Substitutions in a minibinder directed at LptC

The binder covers a surface made largely of β-strands, with an exposed strand edge running beside a patch of aliphatic and aromatic side chains. This surface belongs to LptC, an LPS export ABC transporter protein from Rikenellaceae. The binder, a 74-residue miniprotein, lays its first helix across the patch and pairs its third strand with the edge. All structures and binding outcomes described here are computed, and none has been measured.

Target sequence: MVASAIAGAAFLVSCKSDIETVKAISNFENKPTETLENFKMTYSEGGFYKMEVSAPIVQRYSMRNPVVSEFRQGIKVVTYNQAGQKIASITSKYAIYHEDQKLWEARGNVVGKNNKGETLYTEKLYWNQVTRRVSTNVFVRVVKPDGNSSTGEGIDADEKFQNYNVKKPRLTGFSL

Starting binder sequence: DDDDDDLDPKLAIALAFLLFYLIEYIDGADVDGADDFDASFEFEADENTLTIYVTLTDADGNTKDATFKVEASN

Backbone model:
Amino acid sequence: MVASAIAGAAFLVSCKSDIETVKAISNFENKPTETLENFKMTYSEGGFYKMEVSAPIVQRYSMRNPVVSEFRQGIKVVTYNQAGQKIASITSKYAIYHEDQKLWEARGNVVGKNNKGETLYTEKLYWNQVTRRVSTNVFVRVVKPDGNSSTGEGIDADEKFQNYNVKKPRLTGFSL
Amino acid sequence: DDDDDDLDPKLAIALAFLLFYLIEYIDGADVDGADDFDASFEFEADENTLTIYVTLTDADGNTKDATFKVEASN
């Protein structure tokens, strides 16, 4: 038996219209089709939380191409290991999710943390769910638990922020 | 489509993200199409909550379970 929810989602995506309906759809592109407040979404597997997303408001624009979901008042994402312990988190003042690209973009006071006590600070961060990479090309600062930090113009990391490479480092020997 | 006027915003947003979680789950199970796995879905909903239970069953009868839950208002 094929998943009914998957079939339903595919049906909604495949709905097509003629040119006059396309003009009406484009007129709605700047208005959300769905709005939710006090949003919290969790995914669990085998009784263990894997991921939690929360935001004060989510607005989905299903008449755009590509379809996007916008988090204008901020977002928090937390991921967990199989033992139910937090392994990573990210917060920002704004986020947007591009459904067709499976691409998240976080903006504004982006703070990422891992379970090694390391903290990433940046103003813009991408999470590509296809490549399973987290990255940016703007200024970043990574602070370690011992107080040492690394800065540069970009970062590339895994989704758990366990392994990362700070690009174009600004100064050698940033220990303070 | 005419059914969109009746669609709960929680369901619309849940369906948008459910595809991602299901694809990740199915890819982890190394599924070779419908012949290797059966999928079943159960929905529970109230005014502020939508819960989707997913069960994948392989040809040997082994199951894998996942839960996708959305809480929100309006």

Each step makes several substitutions in the baseline, the best design so far, and is compared with it. Substituted residues always belong to the binder.

The first step changes Gly28 to Lys, Phe41 to Val and Lys69 to His, which appears to boost predicted binding. Gly28 has no steady contact, whereas lysine at this helical position forms a salt bridge with the target's Glu45. On the strands, position 41 stays clear of the target and His69 keeps the backbone hydrogen bond to target Thr42. The new charge pair is a plausible cause, though it is not tested alone. All three substitutions enter the baseline.

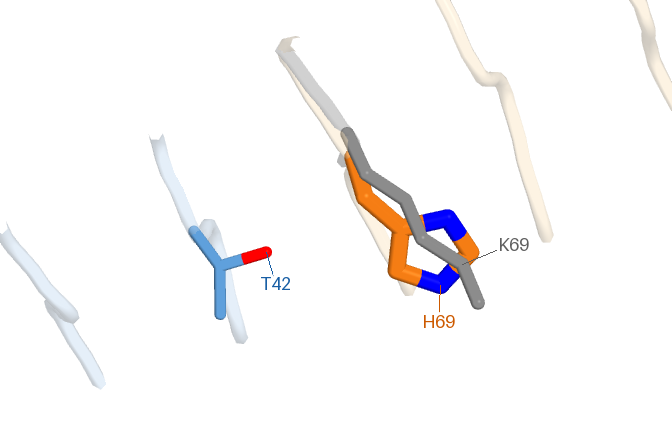
Lys69 to His beside target Thr42, with the old side chain gray, the new one orange and target residues blue, as in all the close-ups. Each close-up shows one of several predicted models, with close polar atoms joined by dashes; some don't hold up in repeat predictions, and the text doesn't count them.

With Lys10 to Glu, Ala16 to Phe, Phe17 to Tyr and Tyr21 to Phe, modelled binding deteriorates sharply. In the baseline these helix residues meet the target at Leu36, at Glu99, at Met41, Tyr97 and Trp104, and at Tyr43 and Met51, respectively. The variant cannot be placed reliably, so its contacts are unknown. Added bulk at 16 or a buried hydroxyl at 17 could disturb the fit. The baseline stands.

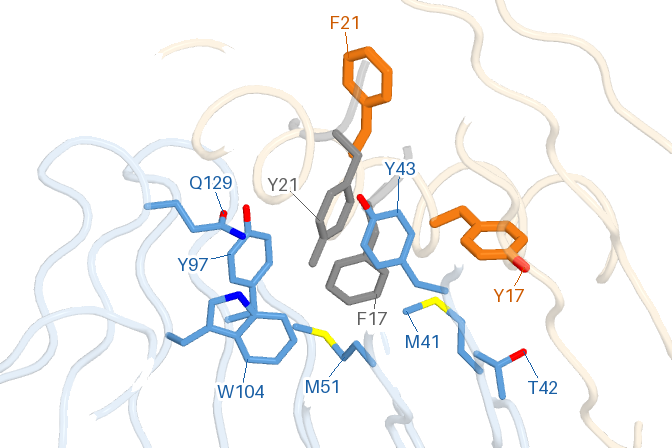
Phe17 to Tyr and Tyr21 to Phe, with target Met41, Tyr43, Met51, Tyr97 and Trp104.

For Asp4 to Glu, Asp6 to Lys, Pro9 to Leu and Ala72 to Ser, the computed verdict is improved binding. Leu9 keeps the proline's contacts with target Glu34 and Leu36 and also reaches Val58 and Arg60, while Lys6 newly rests against Leu36. Glu4 makes no steady contact, and Ser72 retains target Leu36 but gives up Phe39. The binder shifts, and its Ile13 leaves Glu34 and Leu36. Leucine offers more nonpolar surface than proline and suits a helix better, which may explain part of the gain. This variant becomes the baseline.

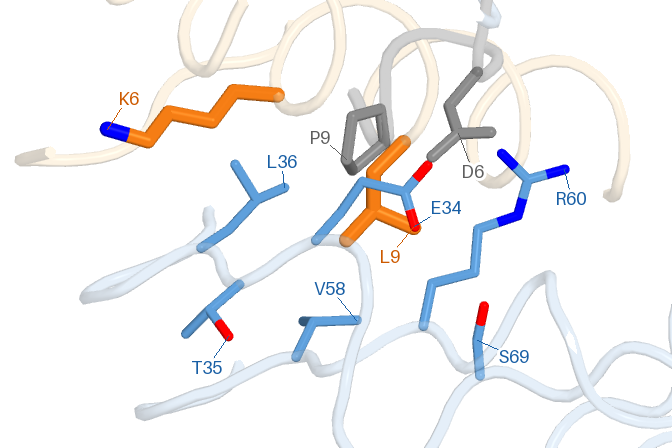
Pro9 to Leu and Asp6 to Lys near target Glu34, Leu36, Val58 and Arg60, with the old binder laid onto the new pose.

Changing Leu9 to Gln, Ala12 to Ser, Ile13 to Ala and Phe17 to Lys is predicted to be a heavy loss. Ala12 only grazes the target, but Leu9 covers its Leu36 and Val58, Ile13 meets Phe39, and Phe17 now sits among Met41, Met51, Val53, Trp104 and Trp127. No dependable pose emerges for the variant, which is discarded. Stripping hydrophobic surface from the helix while putting a charge into a nonpolar pocket probably accounts for this.

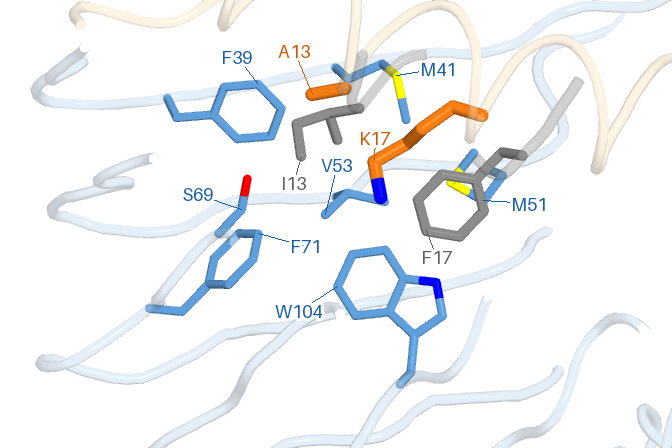
Phe17 to Lys and Ile13 to Ala among target Phe39, Met41, Met51, Val53 and Trp104, with the variant laid onto the earlier pose.

Introducing Leu9 to Tyr, Leu15 to Trp and Asn74 to Val brings a large decline in predicted binding. The pose shifts, and Tyr9 holds none of the leucine's contacts. Position 15 has no steady contact in either form, and the terminal residue 74 only brushes the target. The rigid ring may not fit where leucine does, although effects of the other substitutions cannot be excluded. None is kept.

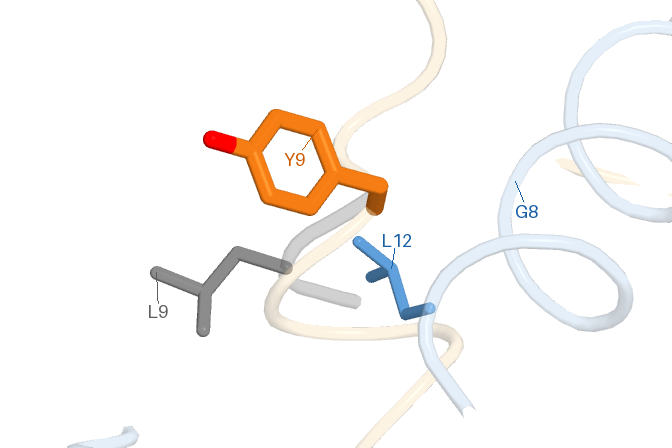
Leu9 to Tyr with target Gly8 and Leu12, the old binder laid onto the new pose.

According to the calculation, Asp5 to Arg with Leu19 to Gln appears to strengthen binding. Asp5 sits unfavorably close to the like charge of target Glu34, whereas arginine lies against that residue without the repulsion, and binder Asp8 no longer crowds it either. Further along the helix, Gln19 forms a hydrogen bond to the backbone of target Gln129, where leucine had no steady contact, and binder Ile23 gains contact with target Arg132. Either substitution could be responsible, and both are carried forward.

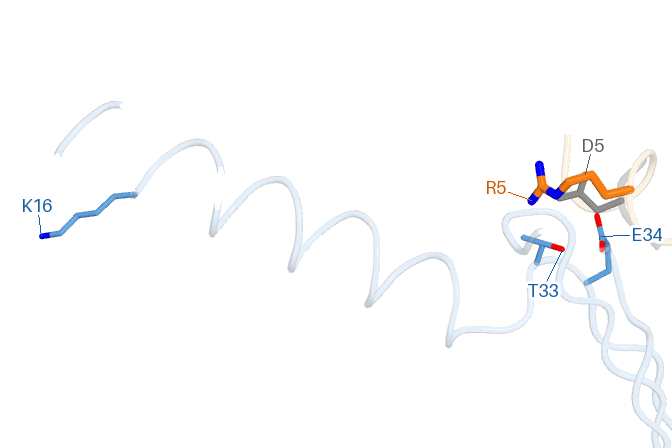
Asp5 to Arg beside target Lys16, Thr33 and Glu34.

After Lys10 to Met, Ile13 to Val and Thr67 to Val, expected binding falls below the baseline. Met10 still meets target Leu36, and Val67 keeps the backbone bond to Ser44. Val13, one carbon shorter than isoleucine, touches Phe39 but no longer reaches Val58. Binder Asp8 also returns to the vicinity of target Glu34. Looser packing and renewed repulsion are reasonable explanations, and the variant is set aside.

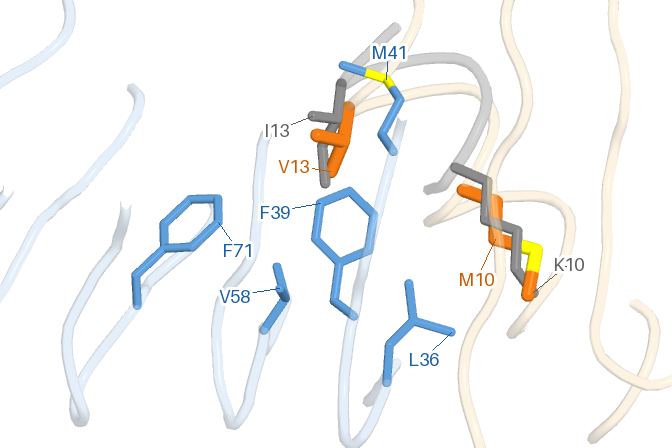
Ile13 to Val and Lys10 to Met, with target Leu36, Phe39, Met41 and Val58.

The verdict on Asp8 to Arg and Ala66 to Gly is essentially unchanged binding in the model. Either residue at position 8 merely skims target Arg60. On the pairing strand, Gly66 gives up the alanine's packing against target Tyr43, and neighboring Asp65 loses its backbone bond to Gly46. New contacts between binder Tyr21 and target Lys50 may compensate. The baseline is retained.

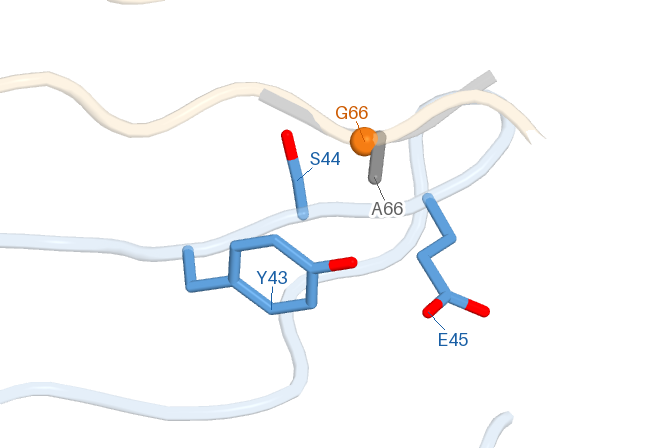
Ala66 to Gly beside target Tyr43, Ser44 and Glu45.

Asp8 to Arg, this time with Val70 to Pro, counts as a major setback for predicted binding. Arg8 forms a salt bridge with target Glu34, and Pro70 still touches Phe39 and Met41 as valine does, though binder Phe17 loses Trp127. Since Arg8 was tolerated in the previous step, suspicion falls on the proline. Its ring restricts the backbone and removes an amide hydrogen, which could distort the pairing strand. The pair is dropped.

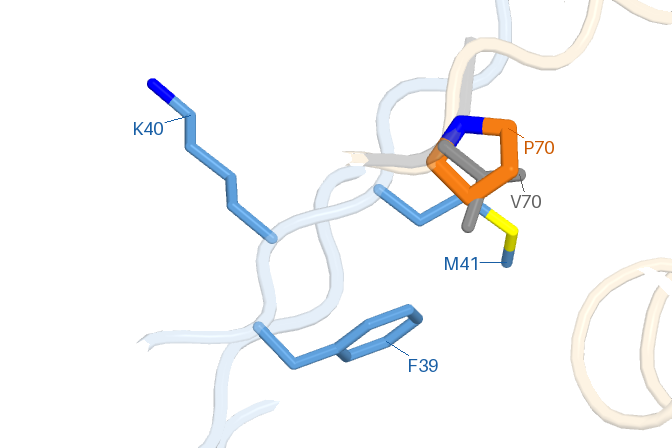
Val70 to Pro against target Phe39, Lys40 and Met41.

Substituting Tyr21 to Val and Asn74 to Lys yields no real shift in computed binding. Valine still reaches target Tyr43 and Met51, suggesting that an aromatic ring is not required there. Lys74 keeps contact with target Glu37 but loses Leu36 and the asparagine's hydrogen bonds to the backbone of Thr35 and Glu37, so these terminal interactions may contribute little. The baseline stays as it is.

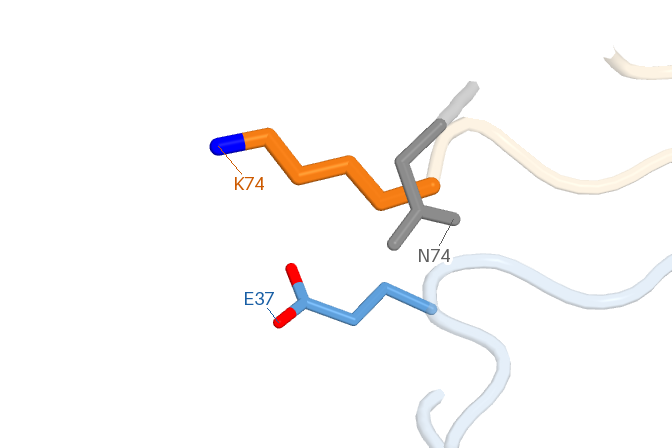
Asn74 to Lys beside target Glu37, with the old binder laid onto the new pose.

In the prediction, Leu9 to Asn, Ala12 to Ile, Ile13 to Trp and Glu71 to Leu appear to compromise binding severely. Trp13 spreads over target Leu36, Phe39, Met41, Val58 and Arg60 and hydrogen-bonds to Ser69, while Ile12 meets Glu34. However, the pose shifts, Asn9 retains only Glu34, and binder Arg5, Lys6 and Lys10 lose their contacts. Leu71 keeps its backbone bond to target Lys40 but no longer packs against it. The larger helix side chains may pry the first turns away from the surface. The variant is rejected.

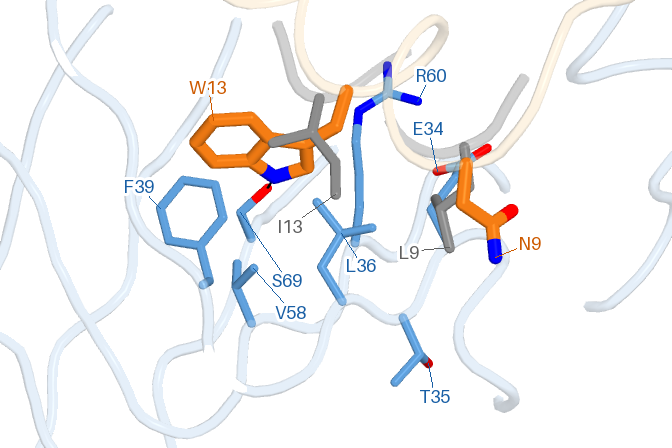
Ile13 to Trp and Leu9 to Asn near target Glu34, Leu36, Phe39, Val58 and Arg60, with the old binder laid onto the new pose.

With Tyr21 to Phe, Asp65 to Thr, His69 to Lys and Ser72 to Ala, modelled binding weakens. Phe21 keeps target Tyr43 but loses Met51, and Thr65 lacks the backbone bond to Gly46. The other two substitutions restore starting residues and preserve their own contacts, although binder residues 71, 73 and 74 each lose an interaction. Small losses may accumulate here, but no single cause is evident. The baseline holds.

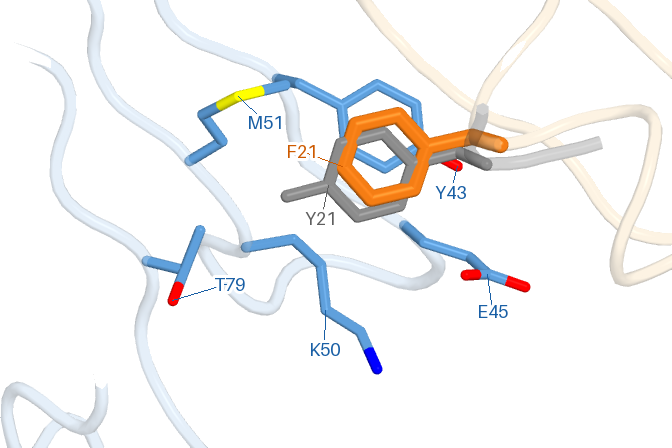
Tyr21 to Phe, with target Tyr43, Lys50 and Met51.

For Ile23 to Asp, Tyr25 to Leu and Glu42 to Lys, the predicted result is about the same binding. Despite its complementary charge, Asp23 scarcely reaches target Arg132, against which isoleucine packs. Leu25 gains a contact with target Glu45 that tyrosine lacks, and strand position 42 remains away from the interface. These peripheral changes may offset one another or simply matter little, and they are not adopted.

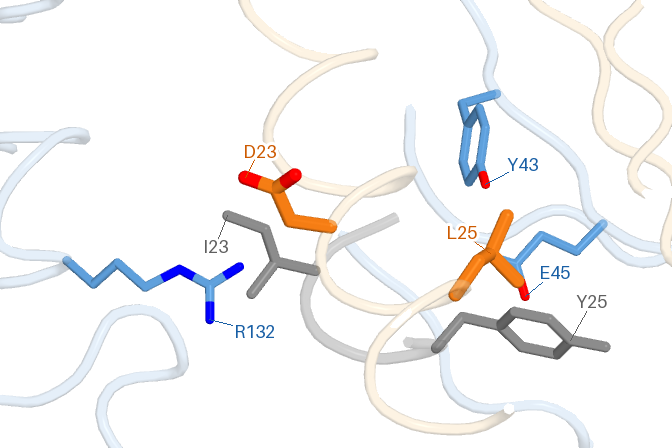
Ile23 to Asp and Tyr25 to Leu, with target Tyr43, Glu45 and Arg132.

The combination of Asp8 to Ser, Phe17 to Met, Asp65 to Gly and Ser73 to Glu is expected to cost a great deal of binding. Ser8 gains a hydrogen bond to target Arg60, and Met17 touches the same pocket residues as phenylalanine. Gly65 loses the backbone bond to Gly46, while Glu73 gives up a hydrogen bond to the backbone of Glu37. The contacts do not readily explain so large a fall. Flexible methionine may fill the pocket less well, and glycine may loosen the strand. The baseline is kept.

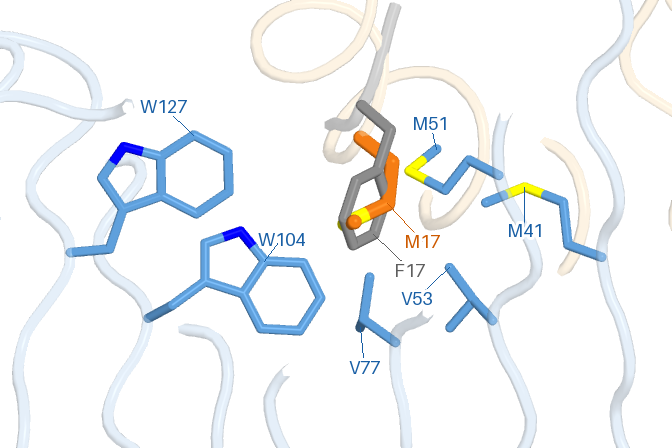
Phe17 to Met among target Met41, Met51, Val53, Trp104 and Trp127.

Making the substitutions Ala14 to Leu, Phe17 to Tyr and Tyr21 to Thr produces a steep decline in computed binding. The binder moves, leaving Tyr17 out of the pocket and only grazing target Val58 and Phe71. Thr21 loses target Tyr43 and Met51, and Leu14 lacks even the alanine's light touch on Met41. As in the second step, the pocket may be unable to accommodate a hydroxyl, though neither step isolates that change. These substitutions are not retained.

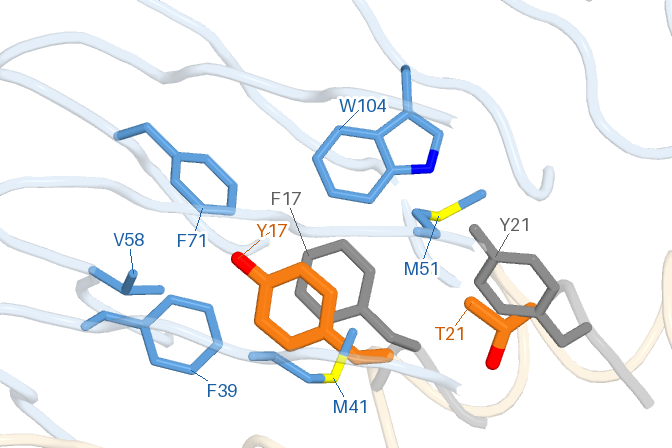
Phe17 to Tyr and Tyr21 to Thr near target Met41, Met51, Val58, Phe71 and Trp104, with the old binder laid onto the new pose.

The best design overall combines the substitutions of the first, third and sixth steps. It is predicted to bind far better than the starting design, and its modelled interface is a confident one.

Final binder sequence: DDDERKLDLKLAIALAFLQFYLIEYIDKADVDGADDFDASVEFEADENTLTIYVTLTDADGNTKDATFHVESSN

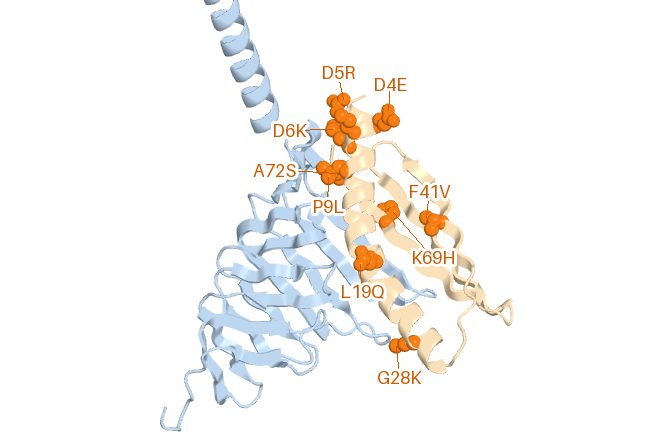
The final complex, with the target pale blue, the binder pale orange and side chains that differ from the start as orange spheres.

The predictions favor a helix with closely fitted hydrophobic side chains: Leu9 on target Leu36, Ile13 on Phe39 and Val58, and Phe17 in the pocket of Met41, Met51, Val53, Trp104 and Trp127. Every variant that replaces one of these residues fares worse, though always alongside other substitutions. Position 21 accepts tyrosine or valine against target Tyr43 and Met51, and Phe20 covers Trp127. At the margins, the favored design has basic residues at 5 and 6, Gln19 bonded to the backbone of target Gln129, and Glu24 and Asp27 paired with target Lys160 and Arg132.

The predictions also favor a regular strand in which binder positions 65, 67, 69, 71 and 73 pair with the target backbone from Gly46 to Glu37, while Phe68 and Val70 supply nonpolar packing around target Met41. They argue against proline in this strand, acidic side chains close to target Glu34, polar or oversized residues at 9 and 13, and a charge or hydroxyl at 17.